# Designing a minibinder against an AsnC/Lrp ligand binding domain protein

The target is the transcription regulator AsnC/Lrp ligand binding domain-containing protein from Nitrospirota.

Target sequence, possibly a single domain of the protein: MARVYLLANVLPGKDVSIRDTMRGIKGVVNADVVTGHYDIIAVIEAENTSEIFDKILKKIRLIKGINRTETFVAVE

Starting minibinder sequence: MSPKEEVERAIKRFRRDYPNATVREYKISDSVAAYVLDAPGILRPFAINDEKDLLFSFIFIEPKNKELYAQYVVNYAKDLQ

Modelled complex:
Amino acid sequence: MARVYLLANVLPGKDVSIRDTMRGIKGVVNADVVTGHYDIIAVIEAENTSEIFDKILKKIRLIKGINRTETFVAVE
Amino acid sequence: MSPKEEVERAIKRFRRDYPNATVREYKISDSVAAYVLDAPGILRPFAINDEKDLLFSFIFIEPKNKELYAQYVVNYAKDLQ
Repeated sequence: MARVYLLANVLPGKDVSIRDTMRGIKGVVNADVVTGHYDIIAVIEAENTSEIFDKILKKIRLIKGINRTETFVAVE
Repeated sequence: MSPKEEVERAIKRFRRDYPNATVREYKISDSVAAYVLDAPGILRPFAINDEKDLLFSFIFIEPKNKELYAQYVVNYAKDLQ
């Protein structure tokens, strides 16, 4: 089981819609709008790290309105 | 501030914690470059555009296969184009 934490900044006014879009992607186990330097924190899980990259992060990249991301890959 | 200056600052900050770090640069397009910061026990790739915007970064602690993960991130950057 692999896990990553994705922090995203998004266009103003898009926080809730992007969070809801993220929540609809298989493998995104949680996503929240937060205060602070980033707008959204998402928790992503899959069987392995390749699956996260190949299937889940590519879908997140297709979401319009994400300005930048920083992704932390969990130590097993 | 130029993209080169932003990258140099990121490298300096990384080497403060990882003094033996190496840096690899990958030209993705005329306007996007990816960089891979590499030190024992850590890999930190990121991409920046010519307007100094950080597009993404990744942090891999104790990565099991650095070359594979660097390749994933370079391919991830190419998909921006």

All structures and binding effects described here are predicted by computation, and none has been measured.

## Design 1

Q: What happens when Y72R and V73A are made together in helix 2 of the starting binder, our first parent?

A: Predicted binding is weaker, and the parent stays. In the parent, Y72 lies against target S50 and F53, and V73 also touches F53. The variant cannot be placed reliably on the target. A charge beside that aromatic ring and a shortened hydrophobic neighbor could each be costly, but their effects cannot be separated here.

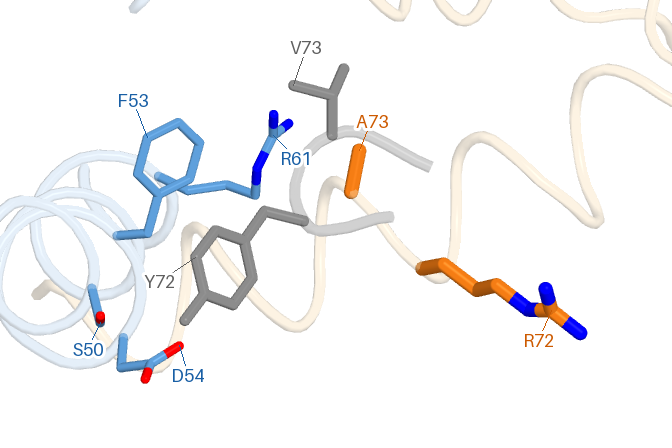
Y72R and V73A overlaid on the parent's pose near target S50, F53, D54 and R61, with old side chains gray, new ones orange and target residues blue. Only one of the repeated predictions is pictured each time, with dashes for its possible hydrogen bonds; the text goes by what most predictions agree on, which may be fewer bonds.

## Design 2

Q: How does the binder respond to Y76I in helix 2, paired with L80E in the loop that follows?

A: The pair is computed to be unfavorable and is dropped. Binder Y76 rests on target L57 and R61, and binder L80 also meets R61. Glutamate might seem a natural partner for that arginine, but no dependable complex emerges. Losing the ring, the leucine or both may leave this part of the target helix poorly covered.

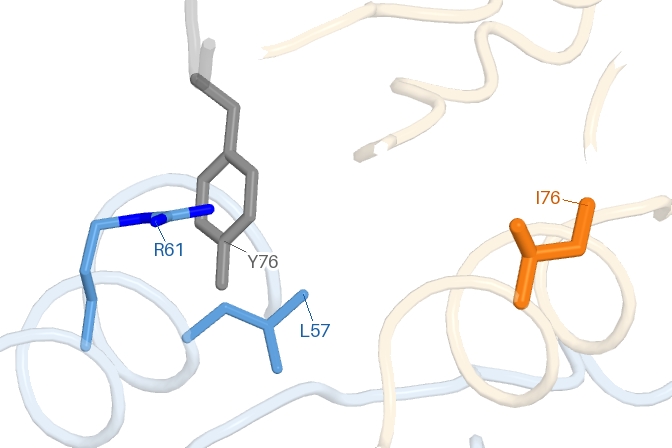
Y76I overlaid on the parent's pose, beside target L57 and R61.

## Design 3

Q: What about F60V in the binder's strand 4, together with L80Q?

A: This design is a poorer predicted binder, so neither change is kept. The parent's F60 contacts target F53 and V73, spanning a helix and a strand, while its L80 leans on target R61. The variant's position is uncertain. Valine may be too short to span the same gap, though the polar glutamine could also contribute.

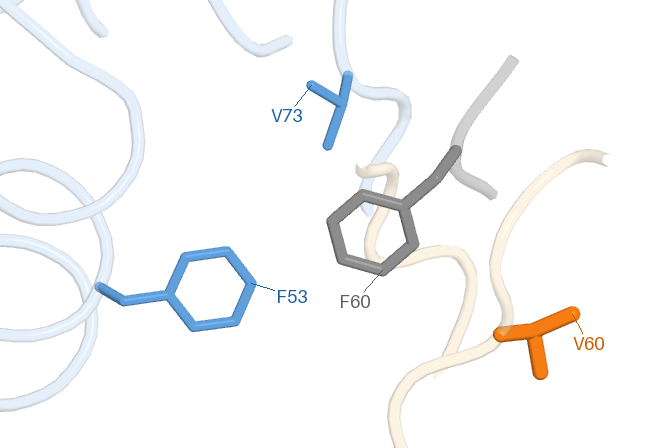
F60V superimposed on the parent's pose, with target F53 and V73.

## Design 4

Q: Suppose the only change is L55R, in strand 4. What follows?

A: Predicted binding is reduced, and leucine stays. Binder L55 pairs with target T69 through a backbone hydrogen bond. Arginine could in principle make the same bond, so that contact does not explain why the variant lacks a convincing bound position. One possibility is repulsion from nearby target R68.

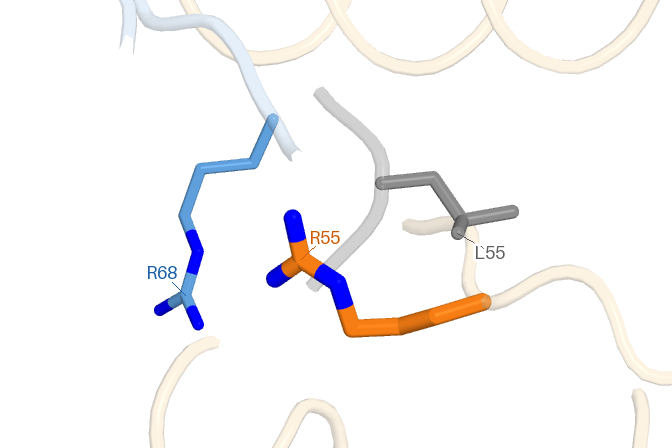
L55R laid over the parent's pose, next to target R68.

## Design 5

Q: What does R44L do, over in the binder's strand 3?

A: It weakens predicted binding and is discarded. Binder R44 forms a salt bridge with target E70, which an uncharged leucine cannot replace. There is no trustworthy model of the new complex, but the simplest inference is that this charge pair helps hold the binder against the target strand.

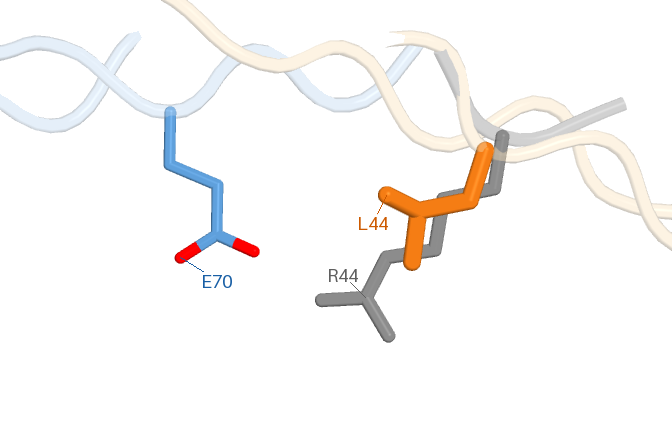
R44L shown with target E70.

## Design 6

Q: Back in helix 2, how does Y72T fare on its own?

A: Predicted binding is much stronger, and this design becomes the parent. Tyrosine touches target S50 and F53, whereas threonine touches only F53. Elsewhere, binder E6 and D53 gain salt bridges to target R68, and the D53 backbone also hydrogen bonds to it. Binder F58 loses contact with target L57, and binder V73 with target F53.

A smaller side chain therefore does better despite reaching less of the target. Perhaps the tyrosine ring crowds the target helix, and removing it lets the binder settle toward target R68.

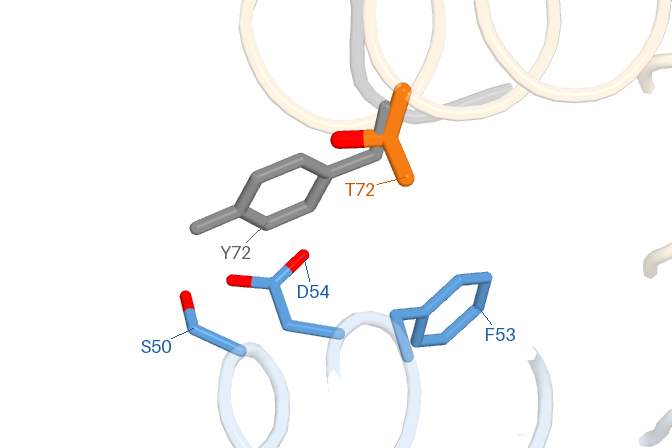
Y72T beside target S50, F53 and D54.

## Design 7

Q: With T72 in place, what comes of E6R in helix 1 and I59K in strand 4?

A: The combination is computed to be strongly unfavorable and is set aside. In the parent, E6 pairs with target R68, while I59 lies against target E70 and F72 and makes backbone hydrogen bonds with target T71 and V73. The variant has no well-defined binding mode. Arginine would turn an attraction into a repulsion, and lysine may suit the target's F72 ring poorly even with E70 nearby. Either could account for the loss.

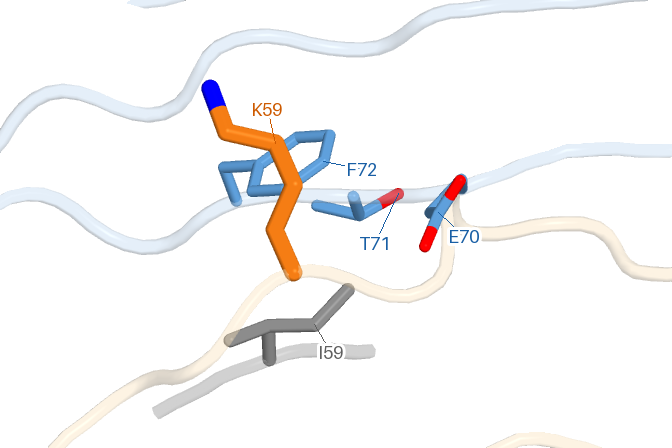
I59K overlaid on the parent's pose, with target E70, T71 and F72.

## Design 8

Q: How do D53N in strand 4 and T72I in helix 2 affect the binder?

A: Predicted binding is greatly reduced, and the parent is retained. Binder D53 holds target R68 through both its charge and its backbone, and binder T72 touches target F53. The new contacts cannot be read with confidence. Asparagine keeps roughly the shape of aspartate but cannot form the salt bridge, which is a plausible cause, although isoleucine may bring a fit problem of its own.

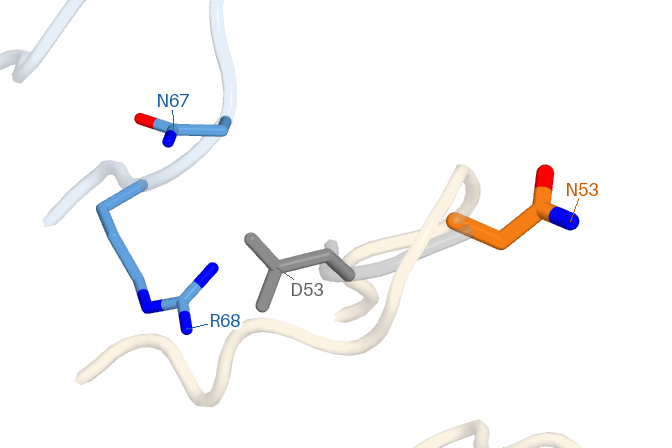
D53N superimposed on the parent's pose, near target N67 and R68.

## Design 9

Q: Take P3Q in helix 1 with F58L in strand 4. Which way does the prediction go?

A: This is a far poorer predicted binder, and both changes are dropped. Binder P3 only grazes target R68, whereas binder F58 sits against target F53 and T71 in the middle of the interface. No reliable arrangement is found for the variant. The missing ring is the likelier explanation, but F58L is not tested alone.

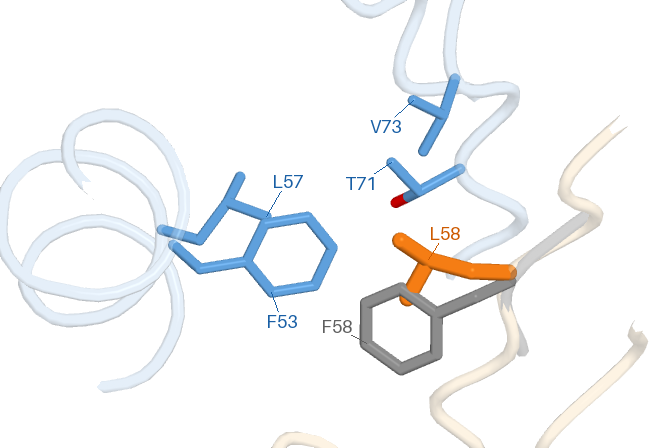
F58L laid over the parent's pose, among target F53, L57, T71 and V73.

## Design 10

Q: What is the effect of I59L alone, in strand 4?

A: Predicted binding is much weaker, so isoleucine stays. The side chain of binder I59 meets target E70 and F72 just where its backbone pairs with the target strand. With leucine, the complex is no longer confidently modelled. The two residues have the same size, but isoleucine branches closer to the backbone and generally favors strands. This suggests that the position needs a particular shape or strand preference as well as hydrophobicity.

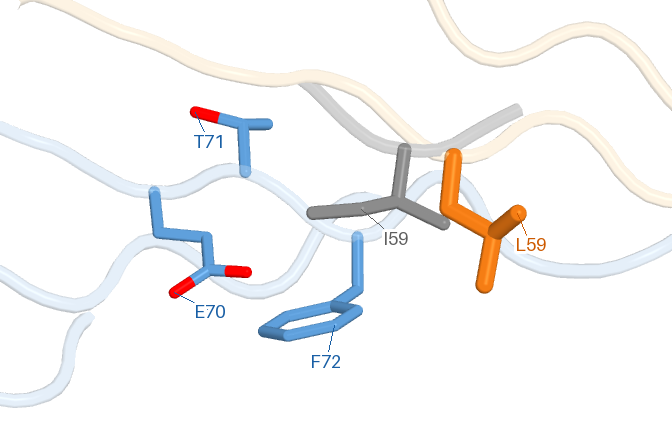
I59L shown with target E70, T71 and F72.

## Design 11

Q: And if helix 2 receives Y76T?

A: The change is computed to be highly unfavorable and is not carried forward. Binder Y76 covers target L57 and R61, and the threonine variant cannot be positioned with any certainty. An aromatic ring offers a broad face to a leucine and to the long side chain of an arginine. Threonine probably falls short of both.

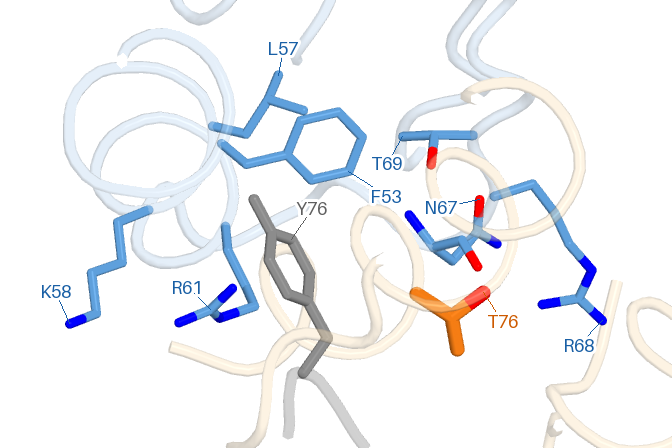
Y76T overlaid on the parent's pose, with target residues including F53, L57, K58 and R61.

## Design 12

Q: What results from combining E6Q in helix 1 with F56T in strand 4?

A: Predicted binding is reduced, and the parent stands. At binder position 6, the salt bridge to target R68 becomes a hydrogen bond. At position 56, a ring lying against target R68 and T69 gives way to a threonine that hydrogen bonds to T69.

The rest of the interface shifts too. Binder F58, K64 and Y69 gain contacts with target L57, E76 and F53, respectively, while binder S57 loses a hydrogen bond to the target T69 backbone and binder I59 and L80 lose some packing. The new polar contacts apparently do not repay what is lost, though neither change can be singled out.

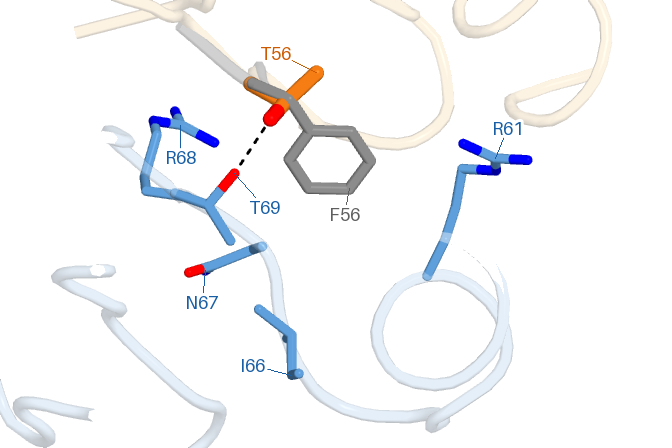
F56T near target R61, I66, N67, R68 and T69.

## Design 13

Q: How does L55M, in strand 4, compare with the parent?

A: Predicted binding is essentially unchanged, and the parent keeps its leucine. Methionine preserves the backbone hydrogen bonds to target N67 and T69 and still lies along target R68. A salt bridge appears between binder K64 and target E76, without evident benefit. Taken with L55R, this suggests that the position accepts another uncharged, hydrophobic chain more readily than a positive one.

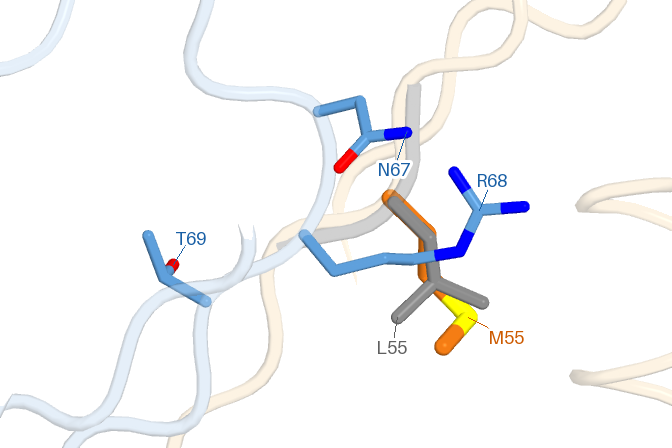
L55M alongside target N67, R68 and T69.

## Design 14

Q: What happens with F58S and I61V, both in strand 4?

A: Predicted binding is far weaker, and neither is adopted. In the parent, F58 fits against target F53 and T71, and I61 against target V75. Where the variant would sit is unclear. Both changes remove hydrophobic surface, serine much more than valine. The result agrees with design 9 in pointing to binder F58, but again a second change clouds the attribution.

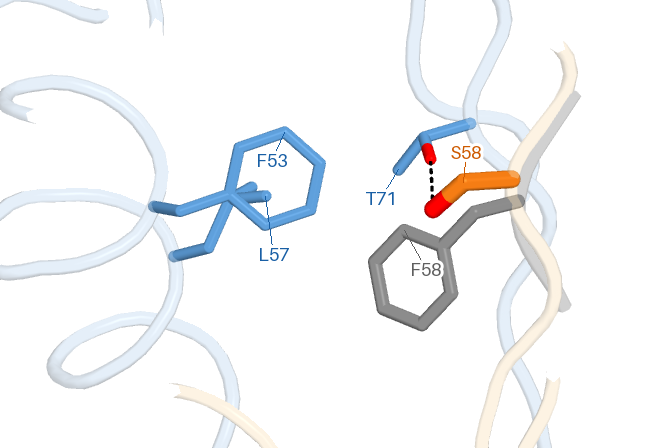
F58S shown with target F53, L57 and T71.

## Design 15

Q: What do F56Y in strand 4 and Y76W in helix 2 do together?

A: Predicted binding is improved, making this the new parent. Binder W76 keeps the contacts with target L57 and R61, extends to target F53 and K58, and hydrogen bonds to R61 through its backbone. Binder Y56 still touches target T69 but no longer R68. Binder V73 regains target F53, and binder D79 trades its contact with target R61 for a salt bridge to target K58.

The larger tryptophan ring plausibly helps by covering more of the target helix, although the paired changes leave the credit unsettled.

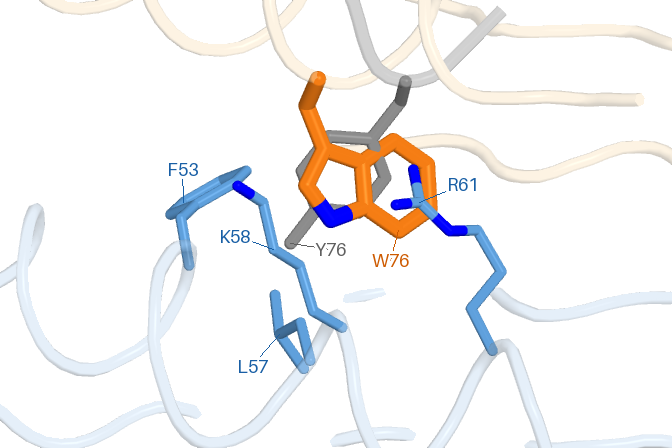
Y76W beside target F53, L57, K58 and R61.

## Design 16

Q: From this parent, what is the effect of Y56F in strand 4 with T72L in helix 2?

A: The result is a better predicted binder, and both changes are kept. The restored F56 touches target T69, as tyrosine does. Binder L72 reaches target T49 and S50 as well as F53, the only residue threonine meets. Binder W76 gains a hydrogen bond to the backbone of target L57, while binder D79 loses its salt bridge to target K58.

Leucine may fill this space more fully than threonine without the rigid bulk of tyrosine. Removing the hydroxyl at binder position 56 could also contribute.

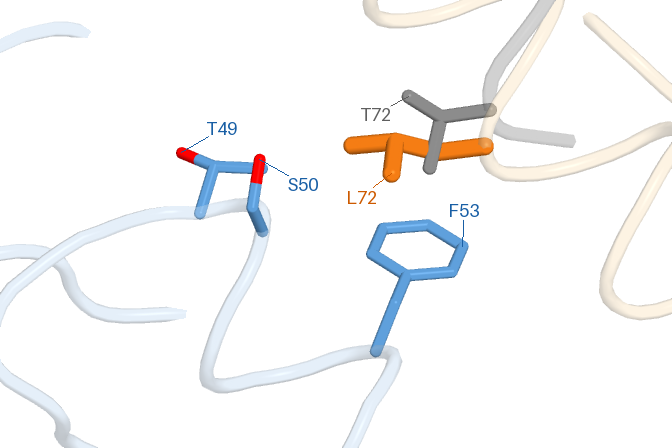
T72L beside target T49, S50 and F53.

## What this target wants from a binder

Design 16 is the best overall, with much stronger predicted binding than the starting binder. It differs from the start only by Y72L and Y76W, and its interface is confidently modelled.

Final sequence: MSPKEEVERAIKRFRRDYPNATVREYKISDSVAAYVLDAPGILRPFAINDEKDLLFSFIFIEPKNKELYAQLVVNWAKDLQ

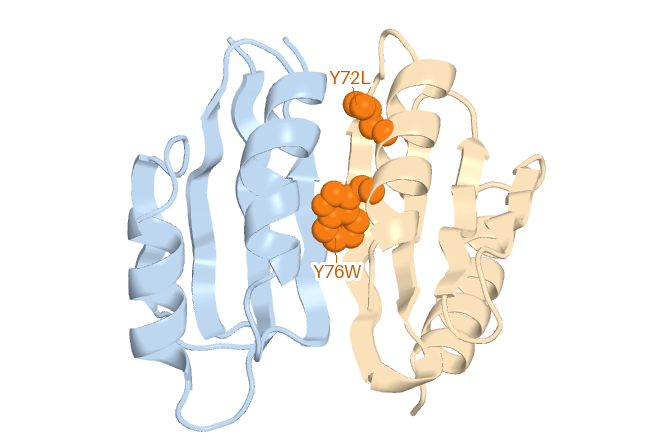
The whole final complex, with the target pale blue, the binder pale orange and the side chains that differ from the start as orange spheres.

The predictions favor a binder strand that pairs with the target's, using the backbones of binder L55, S57 and I59 against target N67, T69, T71 and V73. Along this strand, they favor isoleucine at 59 and accept leucine or methionine at 55. Phenylalanines at 58 and 60, facing target F53, also appear preferred, though that evidence comes from paired changes.

Against the target helix, the predictions favor a large aromatic residue at binder position 76, with tryptophan covering target F53, L57, K58 and R61 in the best design. At position 72 they favor something smaller than tyrosine: threonine helps greatly on its own, and the best design carries leucine. Around this hydrophobic center, they favor complementary charges, with binder E6 and D53 meeting target R68 and binder R44 meeting target E70.

The predictions argue against positive charge near target R68, against neutralizing those salt bridges, and against shrinking the binder's rings at 58, 60 or 76. They also caution against assuming that a similar side chain will do, since even leucine for isoleucine at binder position 59 sharply reduces predicted binding.